Changing a nanobody against the toxin HigB-1

The target is the plasmid maintenance system killer protein, toxin HigB-1, from Neisseria zoodegmatis.

Target sequence: MIKSFKHKGLAIFFETGNKAGIQANHAEKLKLQLSALNRATSPRDVNAPGWQLHQLSGNLKDHWSIKVNGNWRITFRFNGNDVEVVDYQDYH

Starting nanobody, with residues numbered sequentially along the chain: QVKLEESGGGLVQAGGSLRLSCAASGSTFRLNHMGWFRQAPGKEREFVADILLRSGFTYYADSVKGRFTIYRDNYKNTVYLQMNSLKPEDTAVYYCNARDVNSGAQYWGQGTQVTVSS

The predicted pose of the binder on its target:
Amino acid sequence: MIKSFKHKGLAIFFETGNKAGIQANHAEKLKLQLSALNRATSPRDVNAPGWQLHQLSGNLKDHWSIKVNGNWRITFRFNGNDVEVVDYQDYH
Amino acid sequence: QVKLEESGGGLVQAGGSLRLSCAASGSTFRLNHMGWFRQAPGKEREFVADILLRSGFTYYADSVKGRFTIYRDNYKNTVYLQMNSLKPEDTAVYYCNARDVNSGAQYWGQGTQVTVSS
């Protein structure tokens, strides 16, 4: 279950559906990805085709990344069965 | 705590439709999401669909996308599963499921039988 966000606009979108803090053309894919993350208990549960799941390295080695669209990605970490520090960034 | 009561199961011919209901009672303001799982004889319980109670976002298993629709009653803590274009492979006991927002504790209904005949 998603327990925390680093990105405030994404948190508001997840909690209310308000798109003001996200790229509006990402809204449908973000709905799918956030719903999957909220149900997920391990990284395998978000390894969907085209999402390009991979683990980050260095000081973020406990974090994972999935592709939204273009250069945009969601990053997060697991704490047991929970998902934490969900972020949403343009990796331009 | 939270109690879940399913209804709407039954016998239907292939290609038919059913609507399942799950009424939640008790401390329901703490629920993160509600959804449906199903279990066919001799198989493991599998995810069908859920809805996030705060945003209304929905999520479906691939096997039911385009045929099943999950939605909620705006005035009650009731979630519905509209099942269209039913197939014999959809035959199972359908369980309502919910999770507490804080603890992640799961609640399950008793199940409702859906039987799809050819």

All structures and changes in binding described here came from computation, not measurement.

The first step was T58R/S103R. The binder's Thr58, in CDR2, grazed target Ser35, and its Ser103, in CDR3, grazed target Lys3. Predicted affinity decreased sharply, and the starting design remained the running best. The variant could not be placed reliably on the target. Arginine near Lys3 might be repelled, but either mutation could have been responsible.

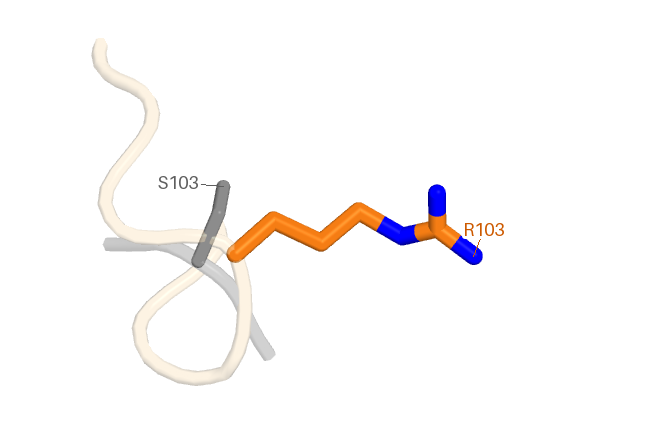
S103R laid onto the earlier pose, with no target residue near enough to draw; close-ups show old side chains gray, new ones orange and target residues blue. In every panel, a dashed line is a polar contact in that particular model; the text goes by what most predictions agree on, which may be fewer bonds.

Next came N32A in CDR1, where the asparagine lay against target Met1 and hydrogen-bonded to target Asn38. Predicted affinity hardly changed, and the mutation was not kept. Alanine retained the Met1 contact without the hydrogen bond, while several CDR2 contacts shifted. That bond therefore seemed dispensable.

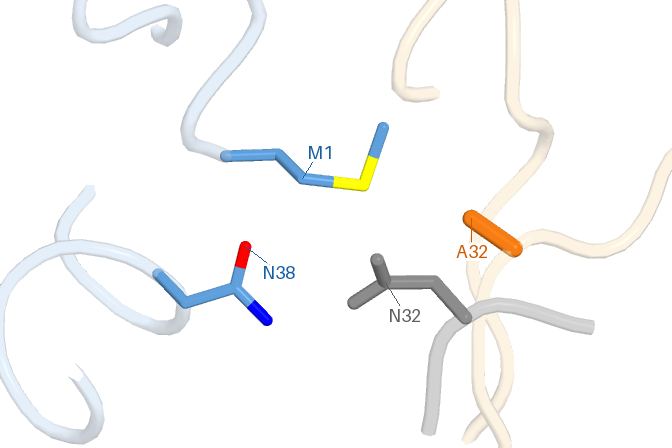
N32A with target Met1 and Asn38.

D50S/S103E altered Asp50 in CDR2, at the edge of target Arg39, and Ser103, near target Lys3. A large decrease in predicted affinity ruled the pair out. No dependable binding arrangement emerged, though removing a negative charge near Arg39 was a plausible cause.

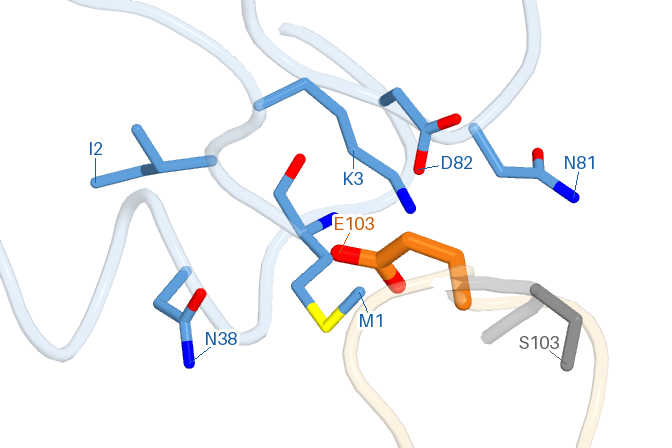
S103E laid onto the earlier pose, with target Met1, Ile2, Lys3, Asn38, Asn81 and Asp82.

N32L/S55M replaced Asn32 together with CDR2's Ser55, which hydrogen-bonded to the backbone of target Phe14. Predicted affinity fell steeply, and both were dropped. The modelled complex was uncertain. Methionine lacks serine's hydroxyl and needs more room, which may have mattered so close to the target backbone.

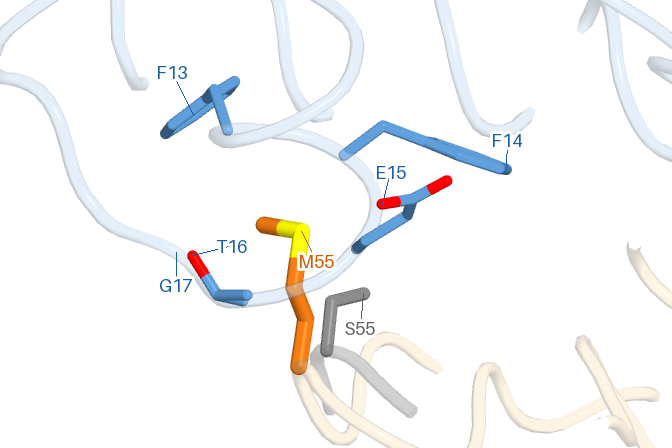
S55M beside target Phe13 through Gly17.

R54K/F57Q changed CDR2 residues Arg54, which formed a salt bridge with target Glu15, and Phe57, which rested on target Phe13, Gly17 and Lys31. Predicted affinity stayed about level, so the running best stood. Lys54 found no lasting partner, Gln57 lay against target Thr16, and Ser55 lost its backbone bond. New contacts, including a salt bridge from binder Lys65 to target Glu28, may have compensated.

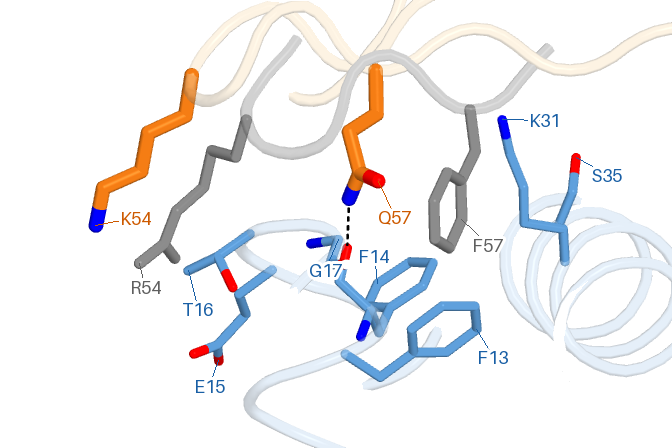
R54K/F57Q with target Phe13 through Gly17, Lys31 and Ser35.

Y59L concerned a CDR2 tyrosine lying across Leu32, Ser35, Ala36 and Arg39 of a target helix. Predicted affinity increased, and this variant became the running best. Leucine touched only Ser35 and Ala36. A compact nonpolar side chain probably fitted these small residues better than a broad ring, despite covering less of the helix.

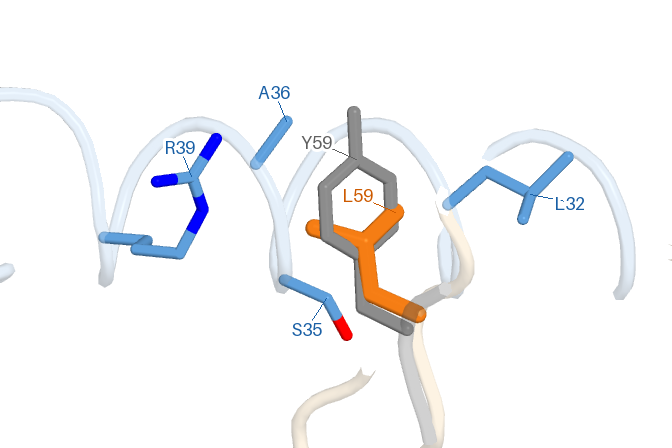
Y59L with target Leu32, Ser35, Ala36 and Arg39.

L31I/L59Y changed CDR1's Leu31, which had no regular target contact, and swapped the leucine on target Ser35 and Ala36 back to tyrosine. The pair was rejected after a large decrease in predicted affinity. Its position on the target was unresolved. The starting design had accommodated Tyr59, so Ile31 may have contributed by disturbing its loop.

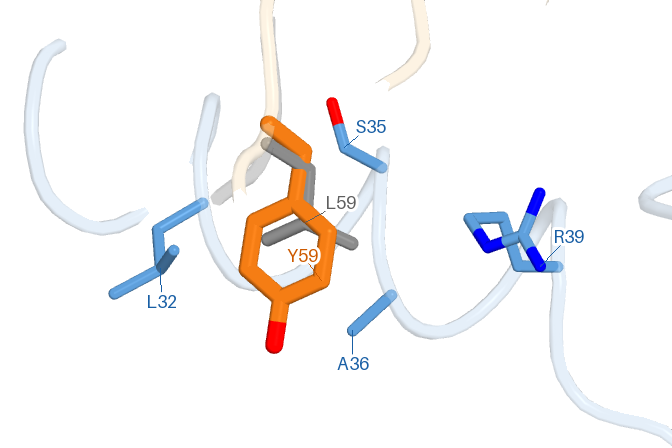
L59Y with target Leu32, Ser35, Ala36 and Arg39.

N32H/L59Q substituted the asparagine beside target Met1 and Asn38 and the leucine on the target helix. Predicted affinity decreased greatly, and neither was retained. There was no trustworthy structure to inspect. Polar glutamine might suit the Ala36 surface poorly, but histidine's effect could not be separated from it.

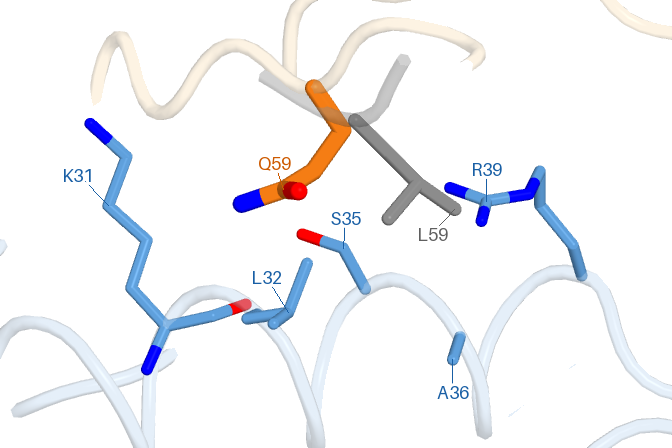
L59Q with target Lys31, Leu32, Ser35, Ala36 and Arg39.

In L52S/S55V, both residues being replaced faced target Phe14: CDR2's Leu52 leaned on it and on target Asn38, while Ser55 bonded to its backbone. This step lowered predicted affinity sharply and was discarded. The binder had no clear placement, perhaps because it had lost both a hydrophobic contact and a hydrogen-bonding hydroxyl.

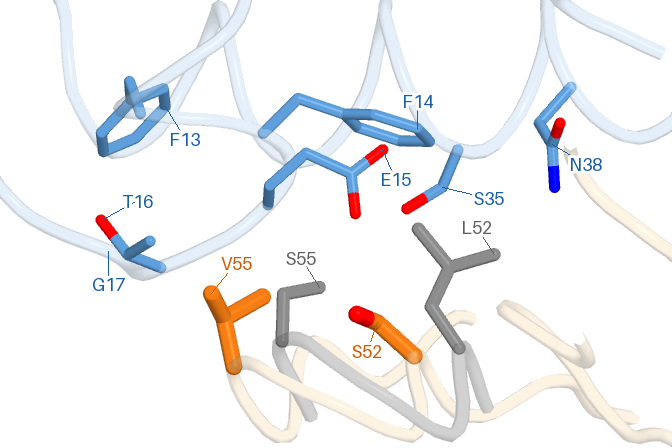
L52S/S55V with target Phe13 through Gly17, Ser35 and Asn38.

H33L/L59Y changed CDR1's His33, lightly touching target Met1 and Asn38, and Leu59, on target Ser35 and Ala36. Predicted affinity decreased, leaving the running best in place. Leu33 remained peripheral and Tyr59 regained its wider footprint, but binder Asn32 lost its contacts and binder Asn102 lost its backbone bond to target Lys3. The result was consistent with a preference for leucine at 59.

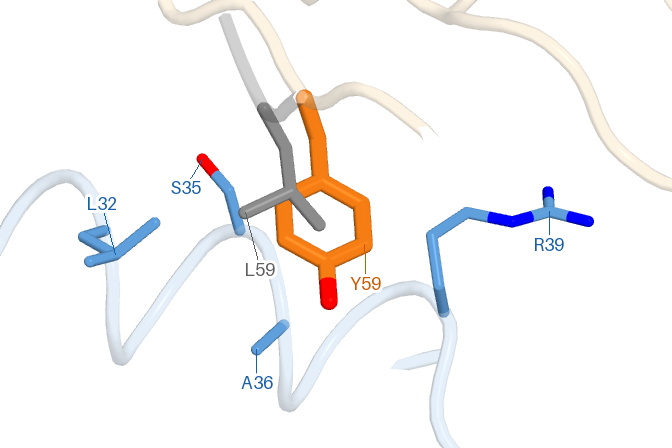
L59Y with target Leu32, Ser35, Ala36 and Arg39.

L52E/F57V replaced Leu52, against target Phe14 and Asn38, and Phe57, now against target Phe13, Phe14, Gly17 and Lys31. Predicted affinity dropped far below that of the running best, which was kept. The complex could not be modelled with certainty. A charge beside Phe14 could be costly, and valine could hardly span the ring's patch.

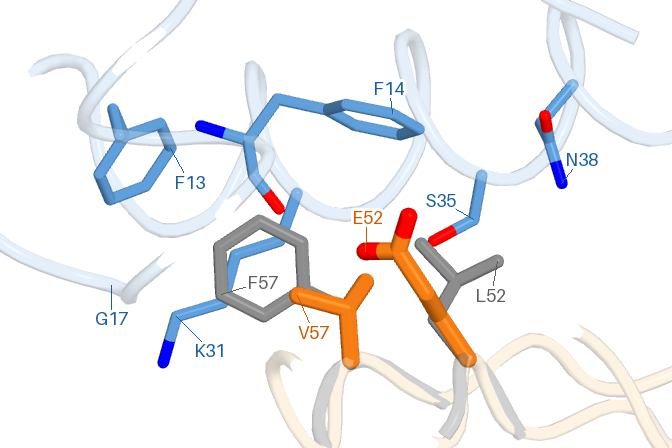
L52E/F57V laid onto the earlier pose, with target Phe13, Phe14, Gly17, Lys31, Ser35 and Asn38.

L52F/G104E enlarged the same leucine and CDR3's Gly104, which skimmed target Met1. The decrease in predicted affinity was large, and the pair was set aside. With no reliable structure, crowding at either site was only a possible explanation.

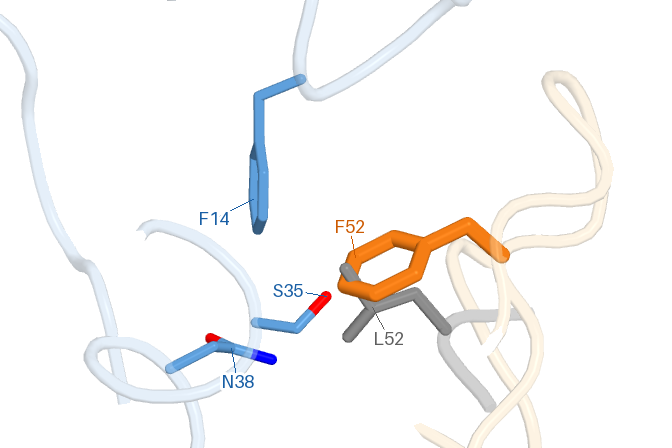
L52F with target Phe14, Ser35 and Asn38.

R54N/D100G removed the charges of Arg54, by then only brushing target Glu15, and CDR3's Asp100, marginally touching target Met1. An increase in predicted affinity made this the running best. Asn54 and Gly100 made the same faint contacts as their predecessors, so the contacts did not explain the gain.

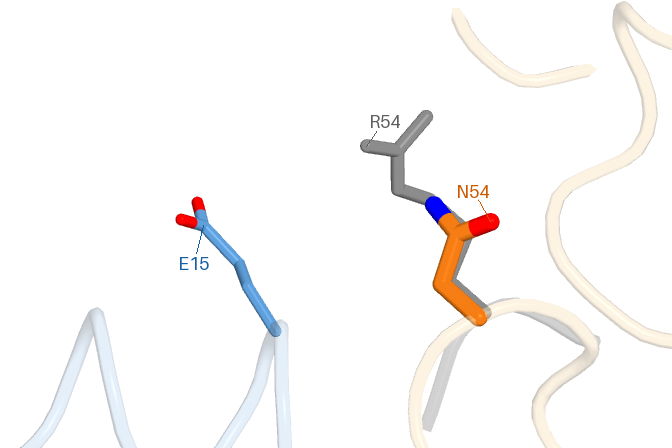
R54N with target Glu15.

N54Y/F57L then changed the asparagine near target Glu15 and the phenylalanine on target Phe13, Phe14, Gly17 and Lys31. Predicted affinity decreased markedly, and the pair went no further. The binding arrangement was unclear. Since glutamine at 57 had been tolerated alongside Lys54, loss of the ring was not a sufficient explanation, and bulky Tyr54 may have contributed.

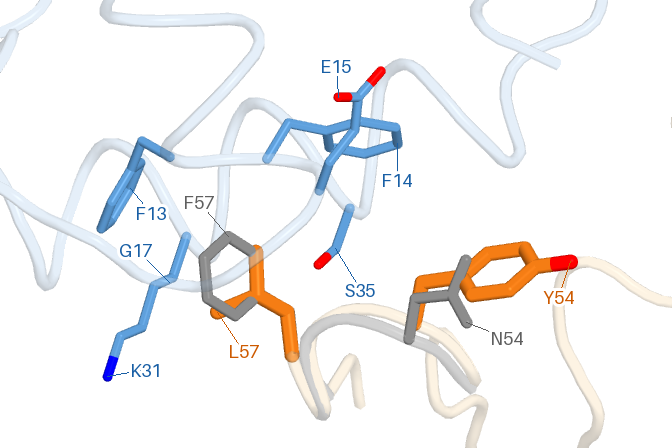
N54Y/F57L laid onto the earlier pose, with target Phe13, Phe14, Glu15, Gly17, Lys31 and Ser35.

H33D/S103E put acidic residues in place of His33, now resting on target Met1, and Ser103, now without a steady partner. Predicted affinity increased, and both entered the running best. Asp33 formed a salt bridge with target Arg39, whereas Glu103 only grazed target Lys3. Binder Asn97 gained a hydrogen bond to Arg39 and binder Arg99 one to the target's Asn38 backbone, although Arg99 sat near Arg39's like charge and Asn102 lost its bond to Lys3. The polar network around Arg39 was the likely benefit, though neither mutation was tested alone. Tolerance of Glu103 here also cast suspicion on D50S in the earlier pairing.

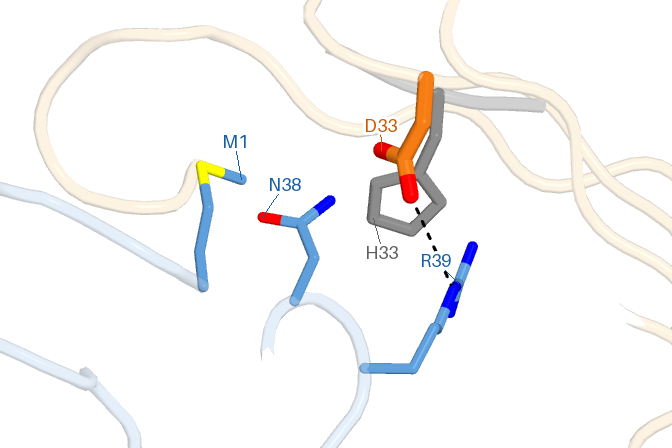
H33D with target Met1, Asn38 and Arg39.

F29S/N32K changed CDR1's Phe29, which made no consistent target contact, and Asn32, still beside target Met1 and bonded to target Asn38. Predicted affinity rose, and the pair was carried forward as the running best. Lys32 formed a salt bridge with target Glu15, Asp33 gained a hydrogen bond to Asn38, and Ser29 stayed off the target. Lysine's reach and charge plausibly offered what alanine, leucine and histidine had not, though Ser29 may have helped indirectly.

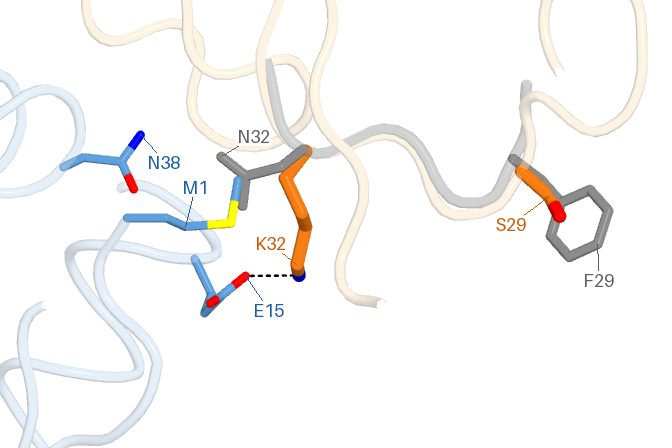
F29S/N32K with target Met1, Glu15 and Asn38.

D50W/L52F placed aromatic rings at Asp50, now salt-bridged to target Arg39, and Leu52, on target Phe14. Predicted affinity decreased steeply, so neither was adopted. No convincing complex was obtained. Tryptophan could not keep the salt bridge, and the added bulk may have crowded the interface.

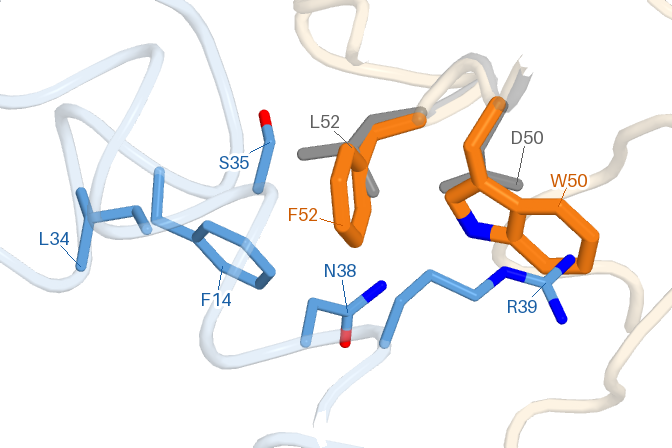
D50W/L52F laid onto the earlier pose, with target Phe14, Leu34, Ser35, Asn38 and Arg39.

S55N/G100M changed Ser55, bonded to the target's Phe14 backbone and touching its Thr16, and Gly100, close to target Met1 and Lys3. A large decrease in predicted affinity left the running best unchanged. Asn55 kept the backbone bond but not the Thr16 contact, Met100 barely reached Met1, and binder Lys32 and Asn54 even gained contacts. These modest differences did not account for so large a loss.

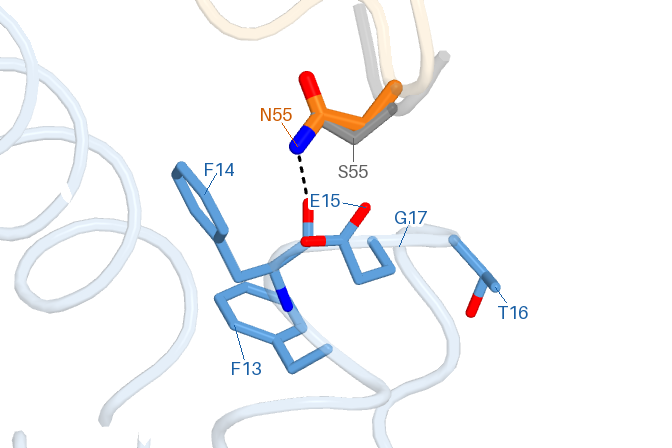
S55N beside target Phe13 through Gly17.

D50E/L59I made conservative changes to Asp50, paired with target Arg39, and Leu59, on target Ser35, Ala36 and now Arg39. Predicted affinity decreased greatly, and the pair was not kept. Glu50 retained the salt bridge and added a hydrogen bond to target Asn38, but Ile59 no longer reached Arg39. Binder Asp33, Asn97 and Arg99 also lost interactions with that arginine, suggesting that its surroundings depended on side-chain length and shape as well as charge.

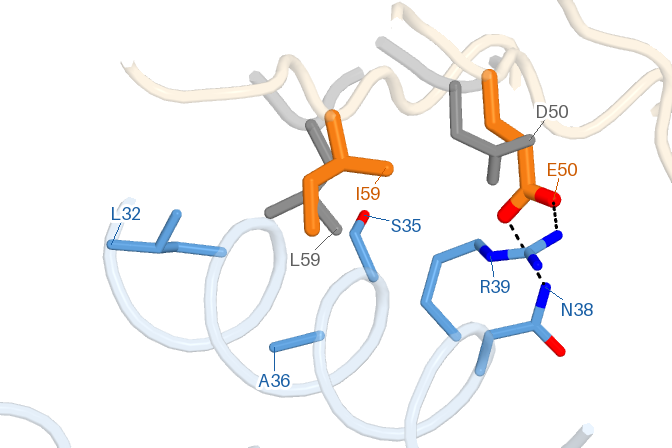
D50E/L59I with target Leu32, Ser35, Ala36, Asn38 and Arg39.

The best design overall carried F29S/N32K/H33D/R54N/Y59L/D100G/S103E. Its predicted affinity was far higher than that of the start, and its interface was modelled with confidence.

Final sequence: QVKLEESGGGLVQAGGSLRLSCAASGSTSRLKDMGWFRQAPGKEREFVADILLNSGFTLYADSVKGRFTIYRDNYKNTVYLQMNSLKPEDTAVYYCNARGVNEGAQYWGQGTQVTVSS

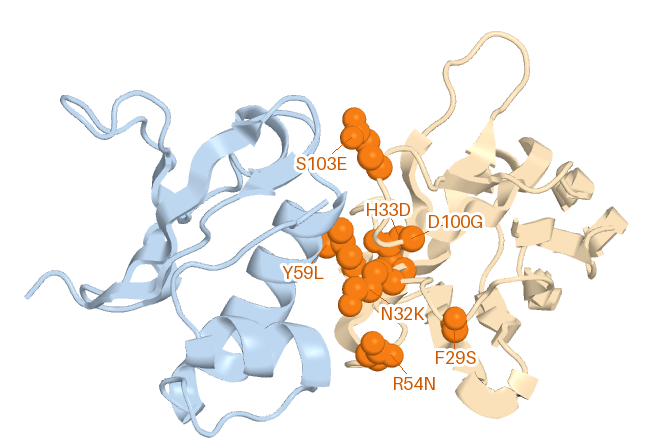
The final complex, with the target pale blue, the binder pale orange and side chains differing from the start as orange spheres.

The predictions favored a binder that surrounded target Arg39, with short acidic side chains at 33 and 50, a hydrogen bond from Asn97, and packing from framework Phe37 and Phe47. They favored leucine at 59 on target Ser35 and Ala36, and a long positive side chain at 32 to reach target Glu15. Near target Phe14, the best design kept a medium-sized hydrophobic residue at 52, a small hydrogen-bonding serine at 55, and the Phe57 ring, although that ring was not indispensable. Binder Arg99 bonded to the target's Asn38 backbone, and the backbone of binder Val101 held target Lys3.

The changes to avoid, judging mostly from paired mutations, were removing or lengthening the acid at 50, replacing Leu52 with polar or aromatic residues, enlarging Ser55, and exchanging Leu59 for tyrosine, glutamine or isoleucine.